The target is a RimJ/RimL family protein N-acetyltransferase from Actinomycetes: MVVTLRVPAGEAGGAPLLLRPWSPGDAAALVEVHRDPALRHWTGRVAGDERAAASLLANERRGWLTGERRAFAVLEELDEPDPARQEPGRAQDGRSAGGPAACLWVEGGRLAGHVVLKGCRSGAPVAEVGYWTAAHARGRGVAPRALEAVVAWAFETYGPAGLRRLELLHQVDNTASCRVAAKTRFVLDGVLPPAPPAWPGSGHRHVRHAD

The starting binder is a nanobody: QVQLVESGGGLVQPGGSLRLSCVASGFTTRPGTAVTMGWFRQAPGKEREGLSRIATDESGATSYSDSVKGRFTISRDNAKNTVYLQMNSLKPEDTAVYYCARIVVILRTGVETFYWGQGTQVTVSS

Predicted structure:
């Protein structure tokens, strides 16, 4: 059974969001998003090409089948701009302007991020959420809106089976993650010791309880 | 464990009829939500299109897209946890994979959760 989430337009004018399982058609978009140095720094695995992306996406689809991970692609429900109608002489951003921006458009909209629920097998009282935001989508409310939708879905789906708490972990120097946690009513619960090489500094654990 | 199972697809000539069924199991209704069942379709190379919805409350309110209004009828049998789509006057452009969906709206936030069936193929060809 497949699950998708739709988040209505934000009060500040943010586009509606579609959250759906990753699909093979997303490979080029994932490669383009992973060119961002911040994502390469914070994520343990990045796709350098479409073959690597296809492997990562196959792993996410397997997660849905086994129940070990439930990862959503986060899409902005926008119409893809028509390149044939762009005005002459309009400046475009470097690599991400006309050409690379076109590959961000996939089924359901423009790729803006990723949210995952981990450890959500039946009977587990605690699960973990993770997320990342594409560079172009940062500062526009995408992450907190997508994360809130997944939190609500997780408690609705797994609460009857015993899920009571969600955890969000991040490195302390990733201060944007603290702001996202606050906006999504996670509360700072603890500081995690360094775990080099992946986490050279301390981490934060934020928690959110079921209602 | 929640499950949606569609059936009733197949090959039919133009002008013919088919009746699709969708059996829902394992779902619970939670406070603070509104639930509908719906039928959607997706033709190769096209976006998934909503066709019809039916409220699961006592109103049984229905809605239809313009593309199928007057030809398709949604109905339900609560005792069997089953939703039907009666499709009449079928045309070649109705050829698609048809999906049942359970749609849960979280009233506080407006977030919609779609639980999708695996789909059933409908082919209309002369």
């Amino acid at each position: 059974m497949v699950v998708t989430l739709r988040v209505p337009a934000g009060e500040a004018g943010g586009a509606p969001l579609l959250l759906r399982p990753w699909s093979p058609g997303d490979a080029a978009a994932l490669v383009e998003v992973h060119r961002d140095p911040a994502l390469r720094h914070w994520t343990g695995r990045v796709a350098g090409d479409e073959r690597a992306a296809a492997s990562l996406l196959a792993n996410e689809r397997r997660g849905w089948l086994t129940g070990e991970r439930r990862a959503f692609a986060v899409l902005e429900e926008l119409d893809e701009p028509d390149p044939a109608r762009q005005e002459p002489g309009r400046a475009q951003d470097g690599r991400s302007a006309g050409g690379p921006a076109a590959c961000l458009w996939v089924e359901g909209g423009r790729l803006a991020g990723h949210v995952v629920l981990k450890g959500c097998r039946s009977g587990a009282p605690v699960a973990e959420v993770g997320y990342w935001t594409a560079a172009h989508a940062r500062g526009r409310g995408v992450a907190p809106r997508a994360l809130e939708a997944v939190v609500a879905w997780a408690f609705e789906t797994y609460g009857p089976a015993g899920l009571r708490r969600l955890e969000l972990l991040h490195q302390v120097d990733n201060t944007a993650s603290c702001r996202v946690a606050a906006k999504t009513r996670f509360v700072l619960d603890g500081v995690l010791p360094p775990a080099p090489p992946a986490w050279p500094g301390s981490g934060h654990r934020h928690v959110r309880h079921a209602d | 464990q929640v499950q949606l199972v569609e059936s009733g697809g197949g090959l039919v000539q133009p002008g013919g009829s088919l009746r699709l069924s969708c059996v829902a199991s394992g779902f619970t209704t939670r406070p603070g939500t509104a639930v509908t069942m719906g039928w959607f379709r997706q033709a190769p190379g096209k976006e998934r299109e909503g066709l019809s919805r039916i409220a699961t409350d006592e109103s049984g309110a229905t809605s239809y897209s313009d593309s199928v209004k007057g030809r398709f009828t949604i109905s339900r049998d609560n005792a069997k946890n089953t939703v039907y789509l009666q499709m009449n006057s079928l045309k070649p452009e109705d050829t698609a994979v048809y999906y049942c969906a359970r749609i849960v709206v979280i009233l506080r936030t407006g977030v919609e959760t779609f639980y999708w069936g695996q789909g059933t193929q409908v082919t209309v060809s002369s």

The binder's CDR3 loop and adjoining Trp116 pair with a target strand through backbone hydrogen bonds to Val2, Thr4 and Arg6. Binder side chains also reach a neighbouring target helix, from Ala149 to Thr157. All structures and outcomes here are computed, and none has been confirmed by experiment. Numbering runs sequentially along each chain, without an antibody scheme, and residues are the binder's unless assigned to the target.

## Candidate 1

Aspartate goes in place of both Thr109, which grazes target Pro8, and Val111, which rests on target Ala149. The pair is predicted to weaken binding greatly. No reliable pose emerges, but burying a charge against alanine is plausibly costly.

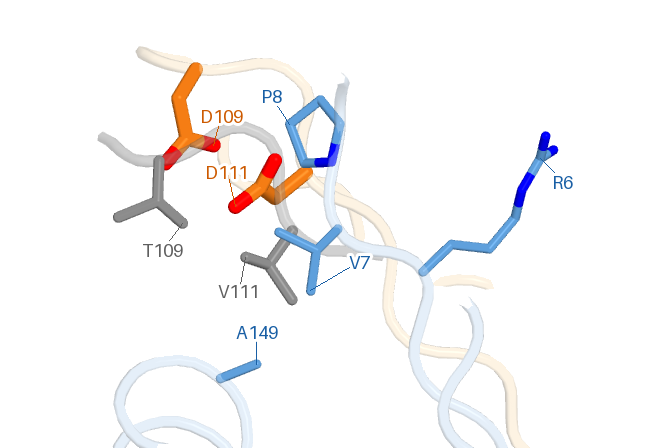
Aspartates 109 and 111 overlaid on the earlier pose near target Pro8 and Ala149, with old side chains gray, new ones orange and target residues blue. In every panel, a dashed line is a polar contact in that particular model; the text goes by what most predictions agree on, which may be fewer bonds.

## Candidate 2

Isoleucine goes in place of Val111, beside target Ala149, and glutamate in place of Phe114, which lies against target Arg6 and pairs with target Thr4's backbone. This is a better predicted binder and becomes the best design so far.

Ile111 additionally reaches target Glu148, while Glu114 adds a hydrogen bond to target Thr4 and a salt bridge with target Arg6. Either fuller packing or these polar contacts could explain the gain.

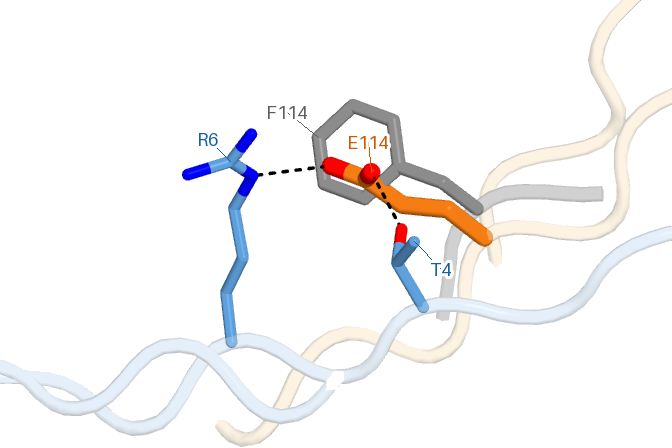
Glutamate in place of Phe114, beside target Thr4 and Arg6.

## Candidate 3

Arginine goes in place of Val105, which has no lasting target contact, and phenylalanine returns in place of the salt-bridging Glu114. Together they are predicted to strengthen binding, and both carry forward.

Arg105 finds no steady partner, Phe114 lies against target Arg6 without glutamate's polar contacts, and Leu4 meets target Met1. An aromatic face may suit that arginine better than a charge does, though the edits cannot be separated.

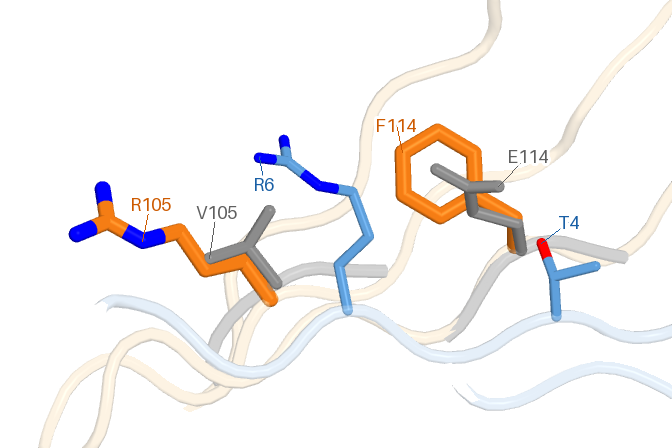
Phenylalanine in place of Glu114 and arginine in place of Val105, with target Thr4 and Arg6.

## Candidate 4

Leucine goes in place of Thr113, which touches target Leu5 and Trp153, and threonine in place of Tyr115. That tyrosine spans target Met1, Val3, Trp153 and Glu156 and hydrogen-bonds to target Thr157. Predicted binding is about the same, so neither edit is kept.

Leu113 adds target Glu156, whereas Thr115 retains only target Met1. Among other shifts, Arg108 gains a salt bridge with target Glu148. Better packing at 113 may offset the lost ring.

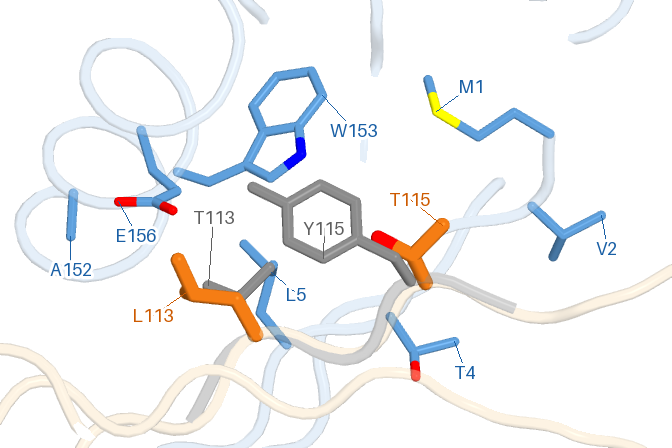
Leucine in place of Thr113 and threonine in place of Tyr115, near target Met1, Leu5 and Trp153.

## Candidate 5

Phenylalanine goes in place of Ile106, which contacts target Ala152, and aspartate in place of Phe114, over target Arg6. The result is a much poorer predicted binder, with no dependable pose. Crowding at 106 or lost packing at 114 could be responsible.

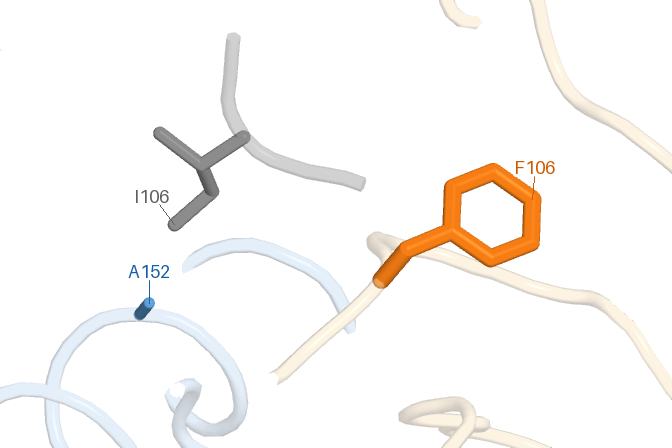
Phenylalanine in place of Ile106, overlaid on the earlier pose beside target Ala152.

## Candidate 6

Methionine goes in place of Thr56, a CDR2 residue without a steady target partner. Predicted binding holds level, and the edit is dropped. Methionine finds no partner either, probably because it sits outside the interface.

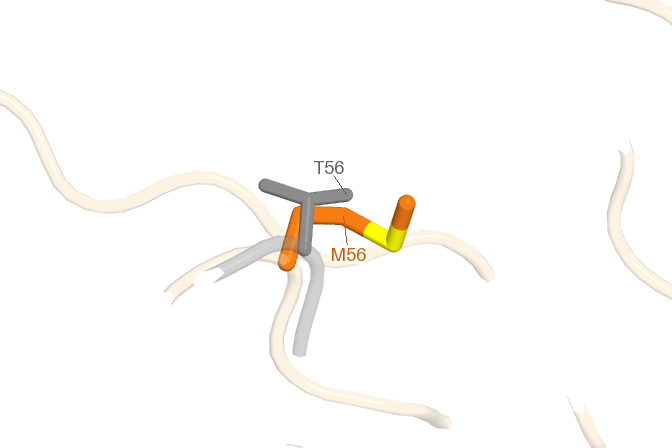
Methionine in place of Thr56, with no target residue close enough to draw.

## Candidate 7

Histidine goes in place of Arg108, near the similarly charged target Arg185, and tryptophan in place of Thr113, on target Leu5 and Trp153. The prediction scarcely moves, and neither is retained.

His108 makes no steady contact. Trp113 adds target Ala152 and Glu156, but Ile111 loses target Glu148, so packing may simply be redistributed.

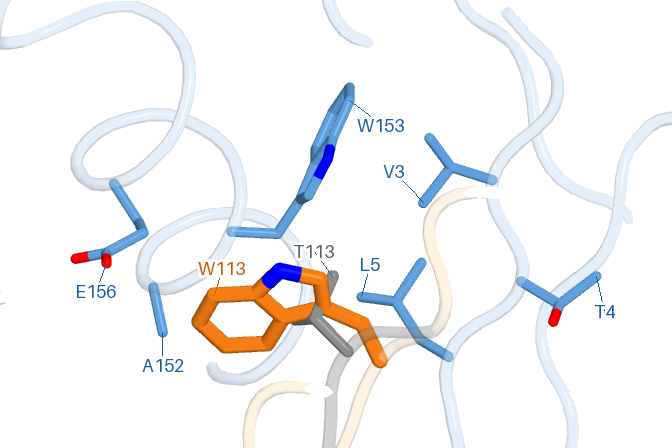
Tryptophan in place of Thr113, among target Leu5, Ala152, Trp153 and Glu156.

## Candidate 8

Aspartate goes in place of both Gly110, which brushes target Arg6 and Pro8, and Glu112, which pairs with target Arg6's backbone. Predicted binding weakens sharply.

The contacts persist and do not explain the loss. The loop may need a backbone shape that glycine adopts easily, though neither edit is isolated.

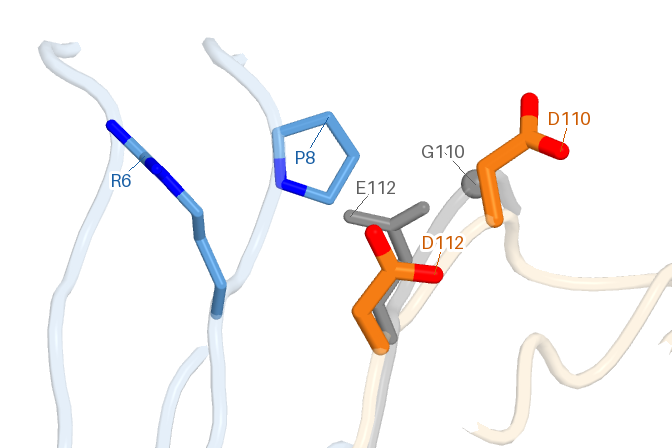
Aspartates in place of Gly110 and Glu112, near target Arg6 and Pro8.

## Candidate 9

Glutamate goes in place of Tyr115, whose ring bridges the target's strand and helix. This single edit gives a poorer predicted binder.

Glu115 touches only target Met1, and the hydrogen bond to target Thr157 disappears, although Val104 gains target Glu156. A flexible, charged side chain probably cannot replace the ring's broad packing.

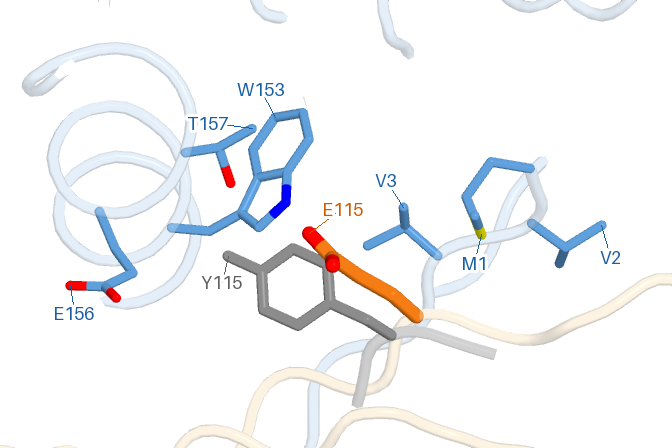
Glutamate in place of Tyr115, near target Met1, Val3, Trp153 and Thr157.

## Candidate 10

Phenylalanine goes in place of Thr113, on target Leu5 and Trp153, and glutamine in place of Phe114, on target Arg6. This is a comparable predicted binder, so the best design so far stands.

Phe113 adds target Ala152 and Glu156, while Ile111 loses target Glu148. Gln114 keeps the backbone pairing and trades packing against target Arg6 for a hydrogen bond to target Thr4. These gains and losses may cancel.

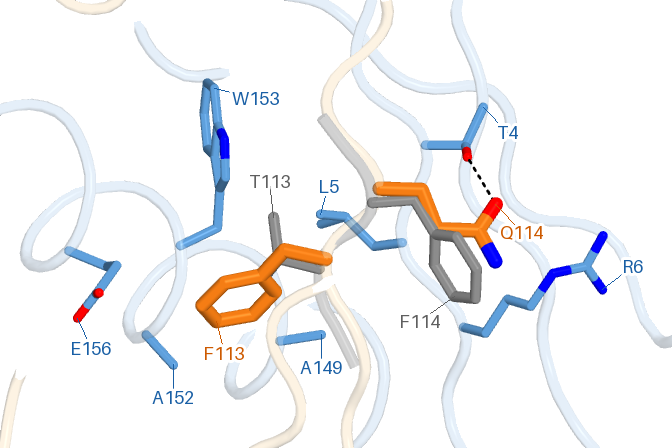
Phenylalanine in place of Thr113 and glutamine in place of Phe114, near target Thr4, Arg6 and Trp153.

## Candidate 11

Valine goes in place of Gly110, which skims target Arg6 and Pro8, and isoleucine in place of Tyr115, the partner of target Thr157. A far poorer predicted binder results.

Val110 settles against target Pro8, but Ile115 reaches only target Met1. Losing the ring and restricting the loop's backbone may both contribute.

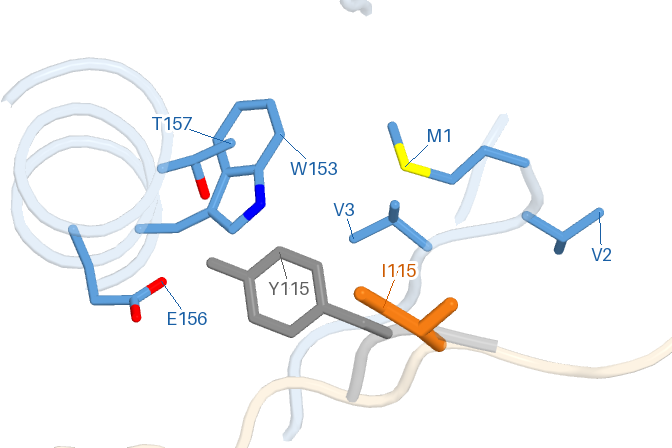
Isoleucine in place of Tyr115, near target Met1, Trp153 and Thr157.

## Candidate 12

Isoleucine goes in place of Thr113, which sits against target Leu5 and Trp153. The edit is predicted to strengthen binding and joins the best design so far.

Ile113 keeps both contacts and adds target Glu156. Elsewhere, Arg30 meets target Phe155, Val104 meets target Glu156, and Arg108 forms a salt bridge with target Glu148. Isoleucine preserves threonine's strand-friendly branching while replacing its hydroxyl with hydrocarbon, which likely suits this nonpolar patch.

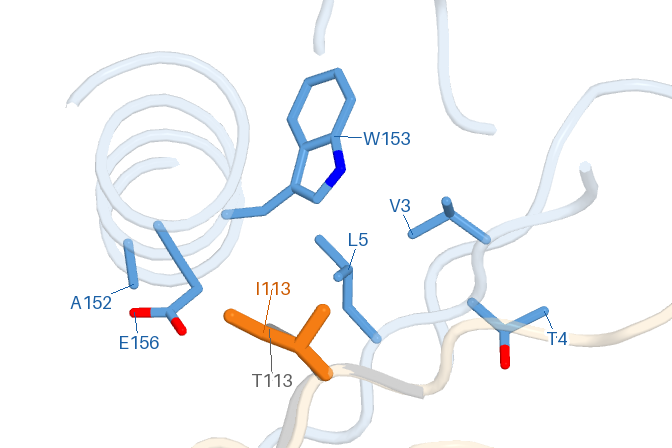
Isoleucine in place of Thr113, beside target Leu5, Trp153 and Glu156.

## Candidate 13

Aspartate goes in place of Glu112 and tyrosine in place of Phe114, the backbone partners of target Arg6 and Thr4 respectively. Predicted binding is essentially unchanged, and neither carries forward.

Both backbone bonds survive, and tyrosine still covers target Arg6. Aspartate thus seems tolerable at 112, pointing to the glycine edit as the likelier problem in candidate 8.

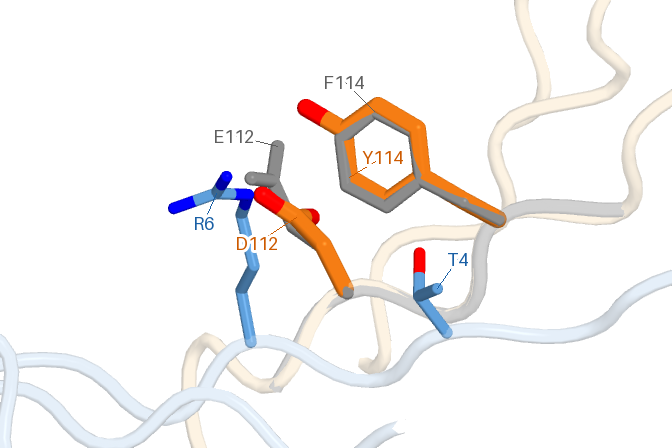
Aspartate in place of Glu112 and tyrosine in place of Phe114, beside target Thr4 and Arg6.

## Candidate 14

Histidine goes in place of Ile111, which leans on target Glu148 and Ala149, and asparagine in place of Phe114, over target Arg6. These edits are predicted to weaken binding severely. The pose is uncertain, but both exchange a nonpolar packing group for a polar one, which may loosen the loop's hold.

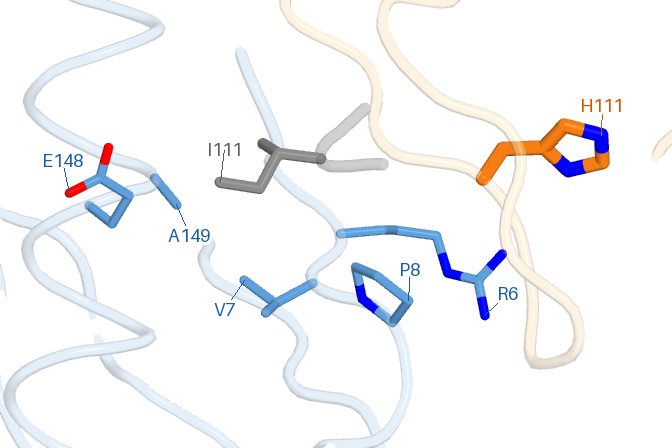
Histidine in place of Ile111, overlaid on the earlier pose near target Glu148 and Ala149.

## Candidate 15

Methionine goes in place of the noncontacting Thr56, and glutamate in place of Arg108, which pairs with target Glu148 near target Arg185 and Arg208. Predicted binding stays similar, and the edits are set aside.

Met56 remains unengaged, and Glu108 only grazes target Arg185. Reversing the charge removes both attraction and repulsion, perhaps in equal measure.

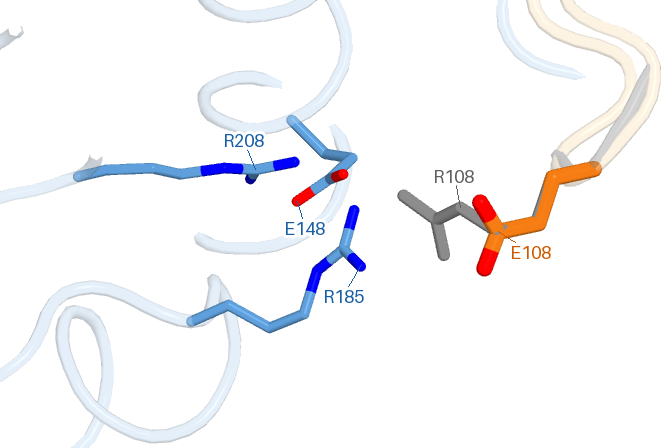
Glutamate in place of Arg108, near target Glu148, Arg185 and Arg208.

## Candidate 16

Methionine goes in place of Thr56 and tyrosine in place of Arg105, both positions lacking steady target contacts. The candidate is an equivalent predicted binder and is not kept. Leu4 loses target Met1, but neither new side chain engages the target, suggesting that 105 has no particular need for arginine.

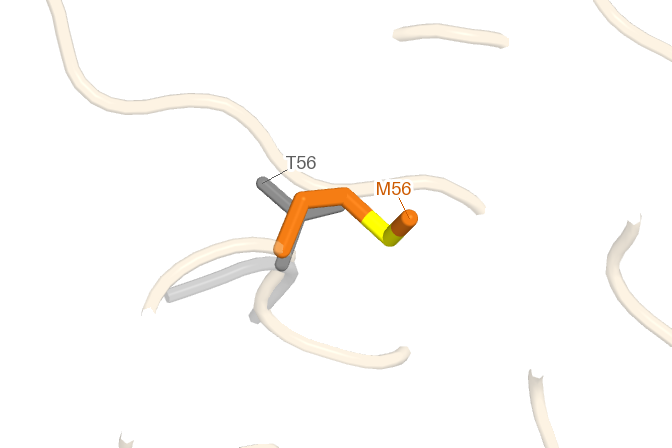
Methionine in place of Thr56, with no target residue within drawing range.

## Candidate 17

Aspartate goes in place of Glu112 and asparagine in place of Phe114, both paired with the target strand. This is a much poorer predicted binder, and its pose is unresolved.

Candidate 13 differs only in having tyrosine at 114, which implicates asparagine. Its short side chain is less suited to strands than glutamine's or an aromatic one, and may destabilize the pairing.

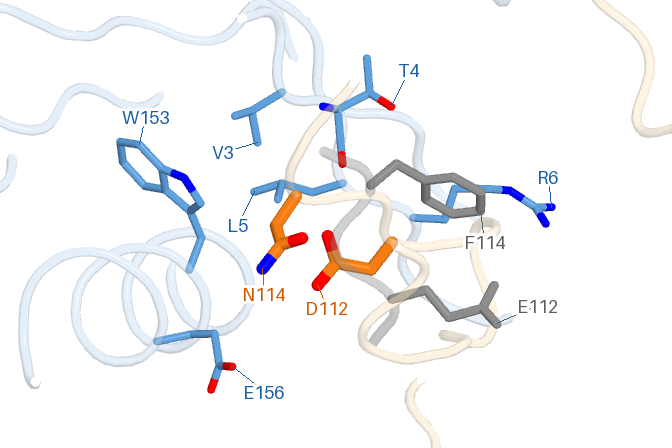
Aspartate in place of Glu112 and asparagine in place of Phe114, overlaid on the earlier pose near target Thr4 and Arg6.

## Candidate 18

Tyrosine alone goes in place of Phe114, which contacts target Thr4 and Arg6. There is little change in predicted binding, so phenylalanine stays. Both contacts persist, though Leu4 loses target Met1, and the added hydroxyl appears to offer little.

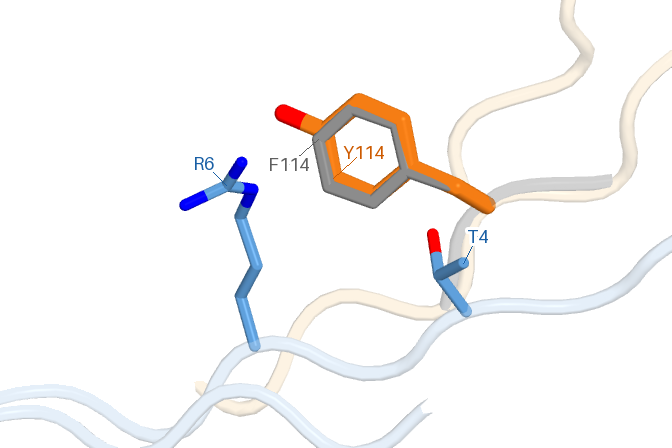
Tyrosine in place of Phe114, beside target Thr4 and Arg6.

## What the predictions favor

The best design overall is candidate 12: QVQLVESGGGLVQPGGSLRLSCVASGFTTRPGTAVTMGWFRQAPGKEREGLSRIATDESGATSYSDSVKGRFTISRDNAKNTVYLQMNSLKPEDTAVYYCARIVRILRTGIEIFYWGQGTQVTVSS

It is a far better predicted binder than the start, with arginine in place of Val105 and isoleucine in place of both Val111 and Thr113. Only the edit at 113 is tested alone.

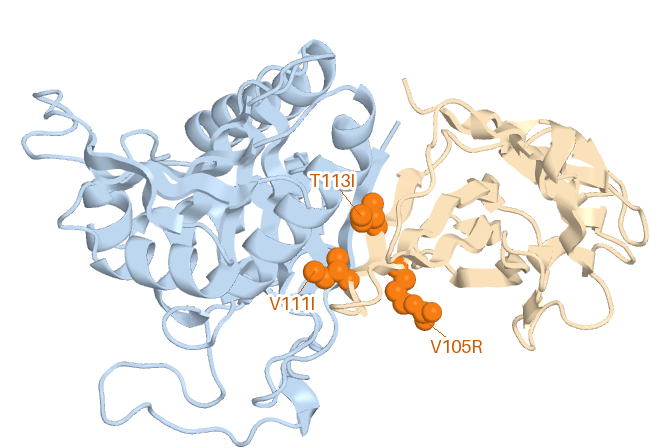
The final complex, with the target pale blue, the binder pale orange and side chains that differ from the start as orange spheres.

The predictions favor a binder that pairs with the target strand through the backbones of 112, 114 and 116, while the intervening side chains pack toward the helix. They favor isoleucine at 111 and 113, tyrosine at 115 reaching target Thr157, and phenylalanine or tyrosine at 114 over target Arg6. Positions 56, 105 and 108 appear more permissive.

They argue against removing the ring at 115 or placing asparagine at 114. More tentatively, since the evidence comes from paired edits, they disfavor aspartate at 114, polar residues at 111, extra bulk at 106 and replacing Gly110.